The binder covered a surface of a Bacillales kinase made of several strands and the loops beside them, where charged side chains lay among aromatic and other nonpolar ones. The starting design was a helical minibinder of 90 residues. All structures and outcomes described here were computed, and none was measured in an experiment.

Target sequence: MNEAKTGYEIGSIVKMDYKTGVYVGEFMEQNGPRAVVKVLAVLKHPDQGDLHHPYDPDVPMFHERRALSYTEKALAPLRDIKLHTGEVPEYKASLERSLQAEIEMLDKLKRWAERGLDQLEGLRREYR

Starting binder sequence: SAEEAFLEAAAEYDEEEDAVEIVLQAFIWYRRGKVSEEFFVSILRRYFPYLEEVQIERLKGKFEREGDEEAAAEMRALIERVQAEEAAAQ

Computed backbone of the complex, before any changes:
Amino acid sequence: MNEAKTGYEIGSIVKMDYKTGVYVGEFMEQNGPRAVVKVLAVLKHPDQGDLHHPYDPDVPMFHERRALSYTEKALAPLRDIKLHTGEVPEYKASLERSLQAEIEMLDKLKRWAERGLDQLEGLRREYR
Amino acid sequence: SAEEAFLEAAAEYDEEEDAVEIVLQAFIWYRRGKVSEEFFVSILRRYFPYLEEVQIERLKGKFEREGDEEAAAEMRALIERVQAEEAAAQ
């Protein structure tokens, strides 16, 4: 007989994946196969746009996806939660850093794509 | 329309896992003038059965935590309206 995964001790510091964002938080309670985590810091800012159509700019709704706020309580599956064994960053600094990292990653991707397109347009002119 | 686009996009999400995110996005569009208050309330009503109490409280407090008192008051008022309707319906 398989037992359901049990949660962590209440008050444990955990790392939570939530809707493409990654957070450090406090394990508050278990609700069946899900748990309530109180957010303390942002490790990765969530992706923008439609999660079912990644990298597709031509979707009907290009979602504005906000990070979870300091002390926001999220209900997440236990499978997306694990113990966090590092320091807990200060929330405001962690938000600013994770947002900046996401912006930089997208800007780099944009510039990469622009250069790739330039090369392909050149090759199109060269091919017979 | 914006409302049709919202419904088309929302149809791809899971009602049980994504209800809170769908409601939040609808409120954001309402705040930005893309959809009417009536439309937001219709989305809130549709997804309300899938929201756990902690998720309802999360929505009510979202913009307060971010320091947007006008949005916070509005979100709370609209959620409390639907809560009252659900309580009356049993």

In the starting model, the binder's first helix lay against target P60 and M61, and the loop after it reached target D50, H52 and H53. The second helix ran past target Y18, K19 and the loop from M61 to R66. The fourth met target V36, L75, Y18 and the stretch from R66 to E72. Each design was built from the current lead, the best design up to that point, and compared with it. Residues below belong to the binder unless marked as the target's.

## Design 1

E17->Y + E21->D + K62->V was inferior by the score to the starting design. In the fourth helix, K62 had formed a salt bridge with target E72 and hydrogen bonds to target S69 and the A67 backbone. Valine, short and nonpolar, kept none of these. In the second helix, Y17 gained contact with target K19, while D21 traded a hydrogen bond to target Y18 for salt bridges with target K19 and R65. Losing the lysine may have outweighed these gains.

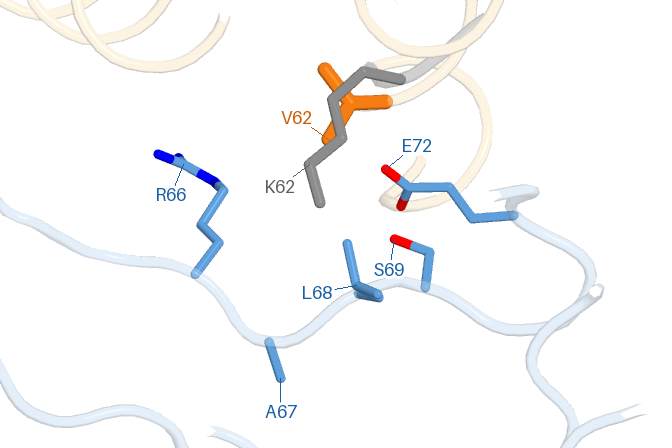
K62->V is shown near target R66, A67, S69 and E72, with the old side chain gray, the new one orange and target residues blue. Dashes in these pictures mark polar contacts in a single prediction; the discussion ignores those that don't recur across predictions.

## Design 2

F63->N alone proved far inferior by the score. F63, in the fourth helix, had only grazed target R66, yet the asparagine variant could not be placed reliably on the target. So faint a contact did not explain the drop, though the ring may have supported the binder's own packing.

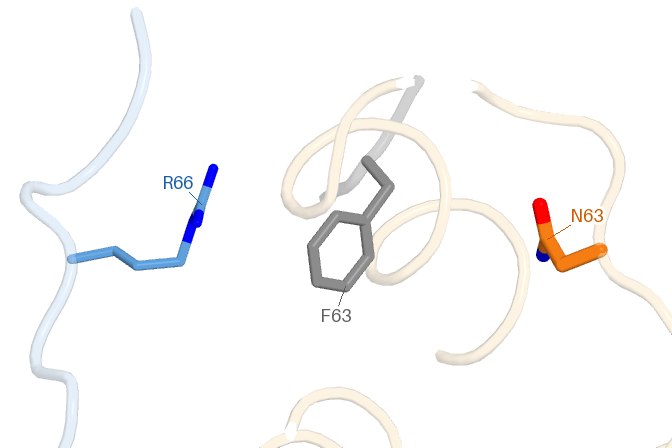
F63->N is shown near target R66, with the variant laid onto the earlier design's pose.

## Design 3

With R58->W, the design was far inferior by the score, and its binding mode became uncertain. From the fourth helix, R58 had hydrogen-bonded to target Y18 and paired with target E72, resting against both. Tryptophan removed the charge and added a broad, rigid ring that may not have fitted there.

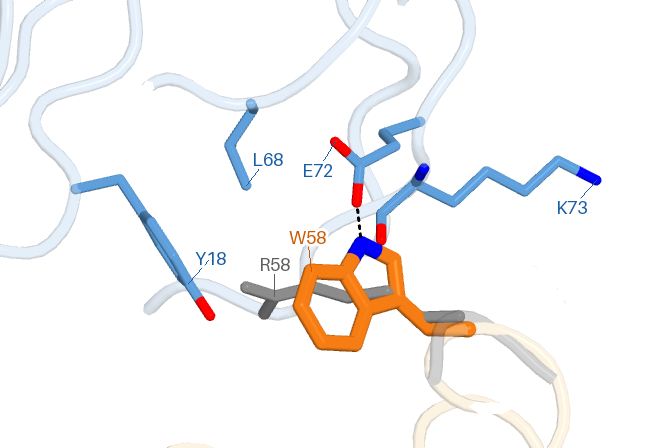
R58->W is shown with target Y18, L68, E72 and K73.

## Design 4

The score placed E21->D + Q25->D + W29->R + Q55->D far below the current lead. Q25, in the second helix, had lain against target M61 and H63 and bonded to the target E64 backbone, whereas D25 made only a hydrogen bond to target H63. R29 kept the tryptophan's contact with target M61 and also bonded to target H63. D21 paired with target K19, and D55 lost a faint contact with target L75. Surrounding the target's methionine with charges may have been costly, but no change was isolated.

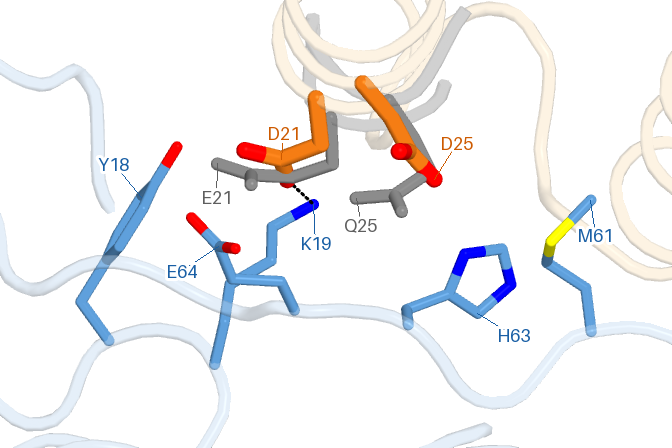
Q25->D and E21->D are shown with target Y18, K19, M61, H63 and E64.

## Design 5

E21->D + I28->M + K60->M was far inferior by the score. D21 again exchanged the bond to target Y18 for a salt bridge with target K19. I28, in the second helix, had rested against target R66, but the more flexible methionine only brushed target E64 and R66. Position 60 had no lasting target contact in either form. Looser packing at 28 was one possible cause.

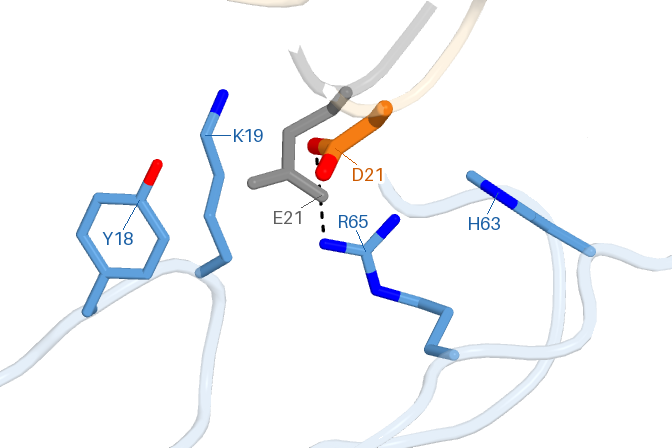
E21->D is shown with target Y18, K19, H63 and R65.

## Design 6

A5->S came out about level by the score and was not kept. Both small side chains sat against target P60 from the first helix, so the added hydroxyl appeared to make little difference.

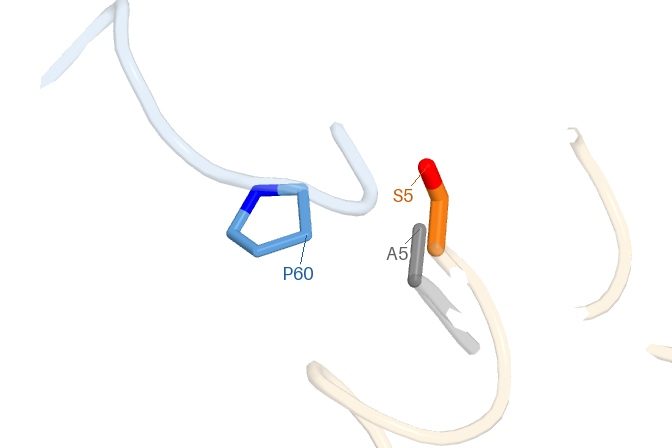
A5->S is shown beside target P60.

## Design 7

E8->A + E17->S + R32->F was far inferior by the score and gave no dependable model of the complex. E8 had touched target P60, E17 had skimmed target K19, and R32, in the second helix, had formed a salt bridge with target E64. Phenylalanine could not replace that charge pair, which may have mattered, although the other changes could also have contributed.

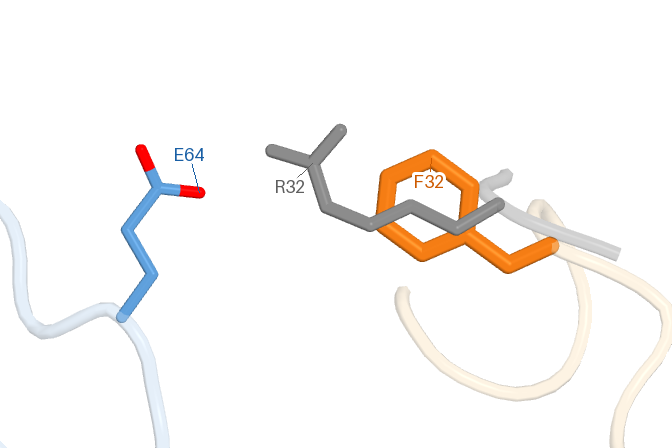
R32->F is shown near target E64.

## Design 8

R58->S left the design roughly equal by the score, and the arginine stayed. Serine gave up the contacts with target Y18 and the salt bridge with target E72, but hydrogen-bonded to target E72 and the K73 backbone. Since a small polar residue sufficed, the result with tryptophan in design 3 probably reflected its shape more than the lost charge.

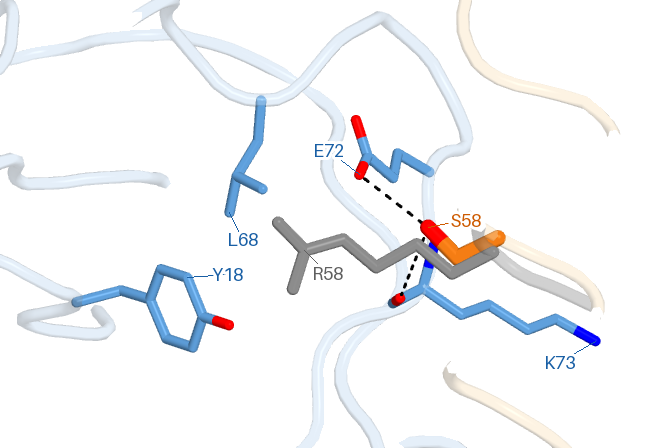
R58->S is shown with target Y18, L68, E72 and K73.

## Design 9

I22->M was superior by the score and became the current lead. I22, in the second helix, had made no regular contact with the target, while the longer, unbranched methionine just reached target M61 and H63. K62 also settled against target R66, and R32 no longer lay close to that like charge. These small adjustments may have improved the fit.

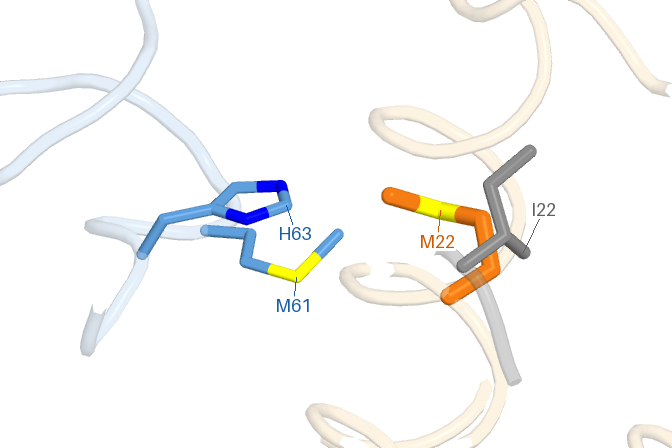
I22->M is shown with target M61 and H63.

## Design 10

E21->W + K62->S + F63->A was far inferior by the score to the current lead, and its position on the target was unresolved. The changes removed the glutamate that bonded to target Y18, the lysine that bonded to target A67, S69 and E72, and the ring now resting on target R66. Any of these losses could have been responsible.

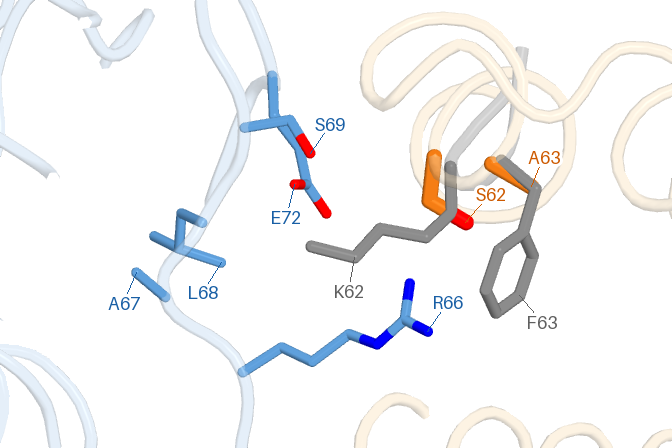
K62->S and F63->A are shown with target R66, A67, S69 and E72.

## Design 11

By the score, E21->D + K62->R + F63->W was inferior. D21 paired with target K19 and R65, while W63 had no lasting contact with the target. R62 stayed against the like-charged target R66 but lost the lysine's bonds to target A67, S69 and E72. Positive charge alone therefore seemed insufficient at 62, perhaps because the broad guanidinium group could not sit where the compact amine had.

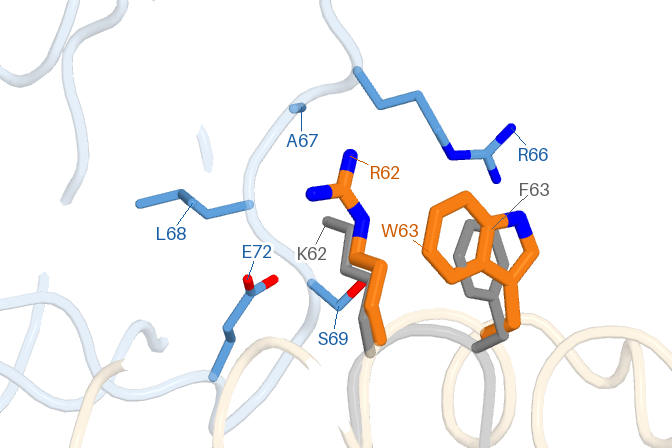
K62->R and F63->W are shown with target R66, A67, S69 and E72.

## Design 12

E21->D + I28->M + K62->V turned out far inferior by the score. D21 made both salt bridges, to target K19 and R65, but M28 only skimmed target E64 and R66, and V62 lost the lysine's polar bonds. This echoed designs 1 and 5, and suggested that the aspartate's charge pairs could not offset the weaker contacts elsewhere.

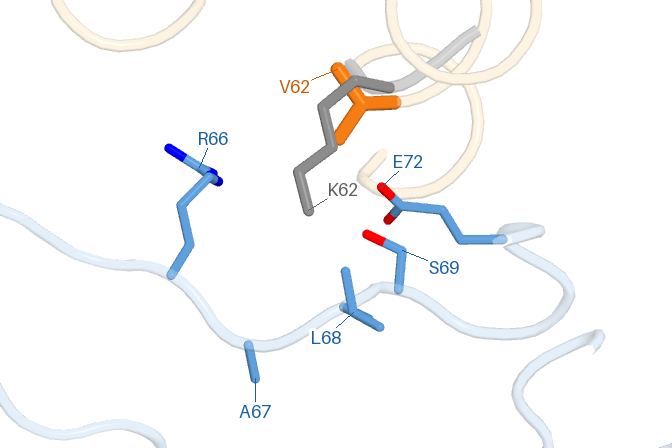
K62->V is shown with target R66, A67, S69 and E72.

## Design 13

A10->I + E21->D + F63->W was superior by the score, and all three changes were carried forward. I10 reached from the first helix to touch target M61 lightly, which alanine had not done. D21 paired with target K19, W63 grazed target R66, and nearby D18 gained a hydrogen bond to target H52. Design 11 had shared two of these changes, so the better result pointed to keeping K62, adding I10, or both.

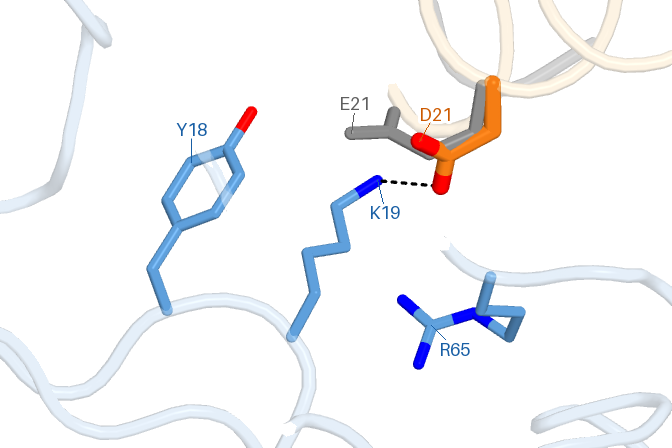
E21->D is shown with target Y18, K19 and R65.

## Design 14

Q25->H + V35->I + F48->W + A72->G was superior by the score and replaced the current lead. Q25 had touched target M61 and H63 and bonded to the target E64 backbone. H25 instead lay against target H63 and R65, side chains well suited to packing with a flat ring. A5 gained contact with target M61, and F6 with target H63. Positions 35, 48 and 72 stayed out of steady contact, but indirect effects from them could not be excluded.

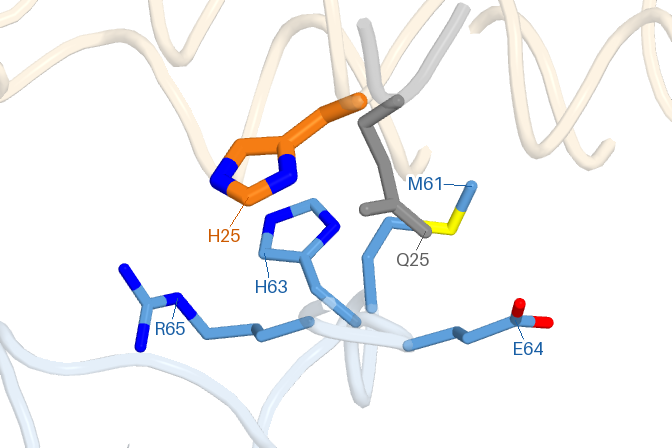
Q25->H is shown with target M61, H63, E64 and R65.

## Design 15

E12->Y + H25->T + W63->Y + R65->M was far inferior by the score. In the loop after the first helix, Y12 lost the glutamate's hydrogen bond to target H53 and lay against target P60 instead. T25 bonded to target H63 but missed target R65. Y63 lost contact with target R66, and M65 kept target E72 but not S69. With losses so widely spread, none could be singled out.

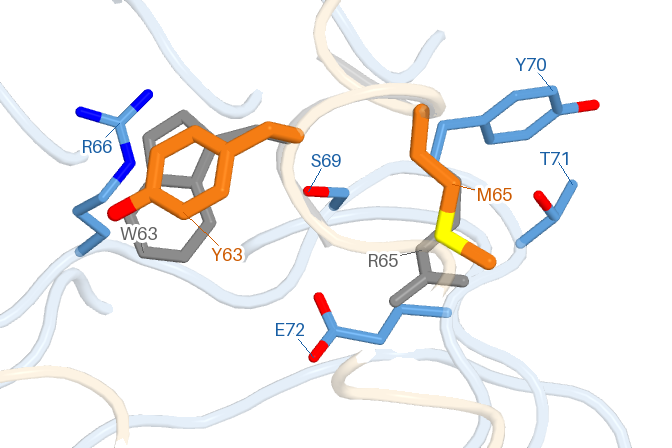
R65->M and W63->Y are shown with target R66, S69, Y70, T71 and E72.

## Design 16

The score rated A11->E + H25->Q + I35->V + Q55->D inferior to the current lead. Glutamine resumed its earlier contacts at 25 and lost the one with target R65, while A5 and F6 gave up the contacts gained in design 14. E11, V35 and D55 had no regular target partners. The result was consistent with a benefit from histidine, without isolating it.

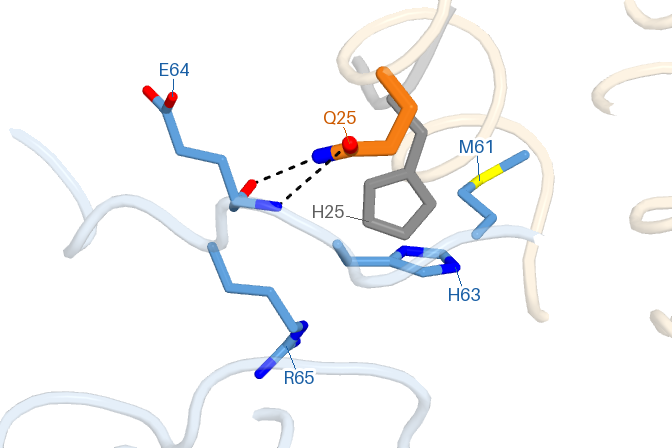
H25->Q is shown with target M61, H63, E64 and R65.

## Design 17

H25->Q + I35->V + W63->P was inferior by the score. Q25 again bonded to the target E64 backbone in place of packing against target R65, and the same first-helix contacts disappeared. P63 lost contact with target R66 and, as a proline, may have strained the fourth helix. Because H25 and I35 were again removed together, their roles remained unseparated.

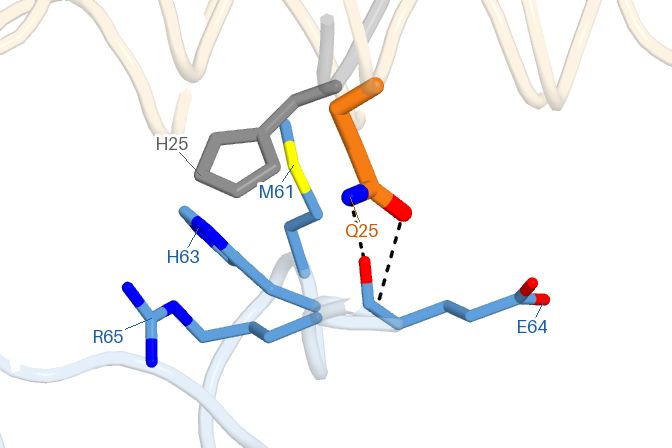
H25->Q is shown among target M61, H63, E64 and R65.

## Design 18

E8->Y + A9->Y + Y13->L + D21->W was far inferior by the score, with no trustworthy placement of the binder. Large rings replaced E8 and A9, which had lain against target P60 and M61. Leucine could not make the hydrogen bonds of Y13 to target D50 and H63, nor tryptophan the salt bridges of D21 to target K19 and R65. Crowding and lost polar bonds were both plausible causes.

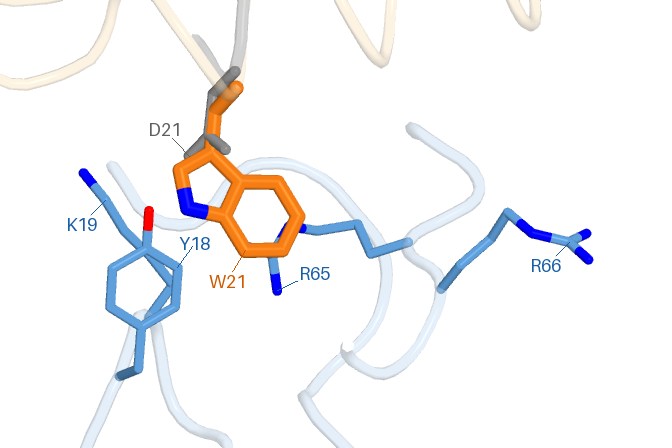
D21->W is shown with target Y18, K19, R65 and R66, with the variant laid onto the earlier design's pose.

## Design 19

The single change E66->K was far inferior by the score and left the complex poorly defined. E66, in the fourth helix, had formed a salt bridge with target R66 and a hydrogen bond to target S69. Reversing its charge probably turned attraction to that arginine into repulsion, despite the acidic target E72 nearby.

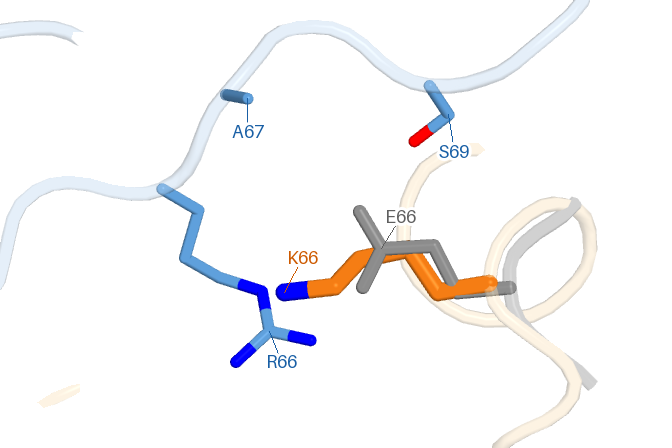
E66->K is shown with target R66, A67 and S69, with the variant laid onto the earlier design's pose.

## What the predictions favored

Design 14 was the best overall. It was far superior by the score to the starting design, and its interface was predicted with confidence. It carried A10->I + E21->D + I22->M + Q25->H + V35->I + F48->W + W63 in place of F63, together with A72->G.

Final binder sequence: SAEEAFLEAIAEYDEEEDAVDMVLHAFIWYRRGKISEEFFVSILRRYWPYLEEVQIERLKGKWEREGDEEAGAEMRALIERVQAEEAAAQ

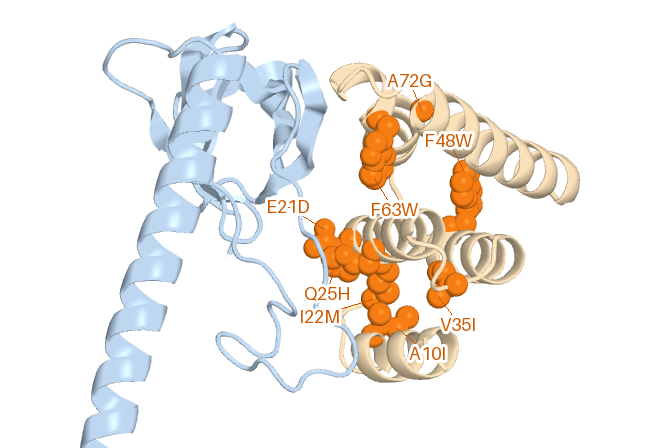
The final complex is shown with the target pale blue, the binder pale orange and the side chains that differ from the start as orange spheres.

Along the target stretch from R66 to E72, the predictions favored an acid at binder position 66, facing target R66, and a lysine at 62, bonding to target A67, S69 and E72. Every design that replaced that lysine scored lower, though always alongside other changes. Position 58 accepted arginine or serine. Position 63 carried phenylalanine or tryptophan in every lead, although its slight contact did not explain its sensitivity.

Around target M61 and H63, the favored designs offered nonpolar and ring-shaped side chains: F6, I10, M22, H25 and W29, with small residues at 5 and 9. Of these, only M22 was shown to help on its own. They also kept an acid at 21 for target K19 and R65, isoleucine at 28, arginine at 32 for target E64, and a hydrogen-bonding tyrosine at 13 for target D50 and H63. E52 and V54, which met target R34, V36 and L75, were never varied.

The clearest things to avoid, by prediction, were lysine at 66, tryptophan at 58 and asparagine at 63. Tryptophan at 21, methionine at 28 and the loss of K62 or R32 were disfavored on weaker evidence, from combined changes only.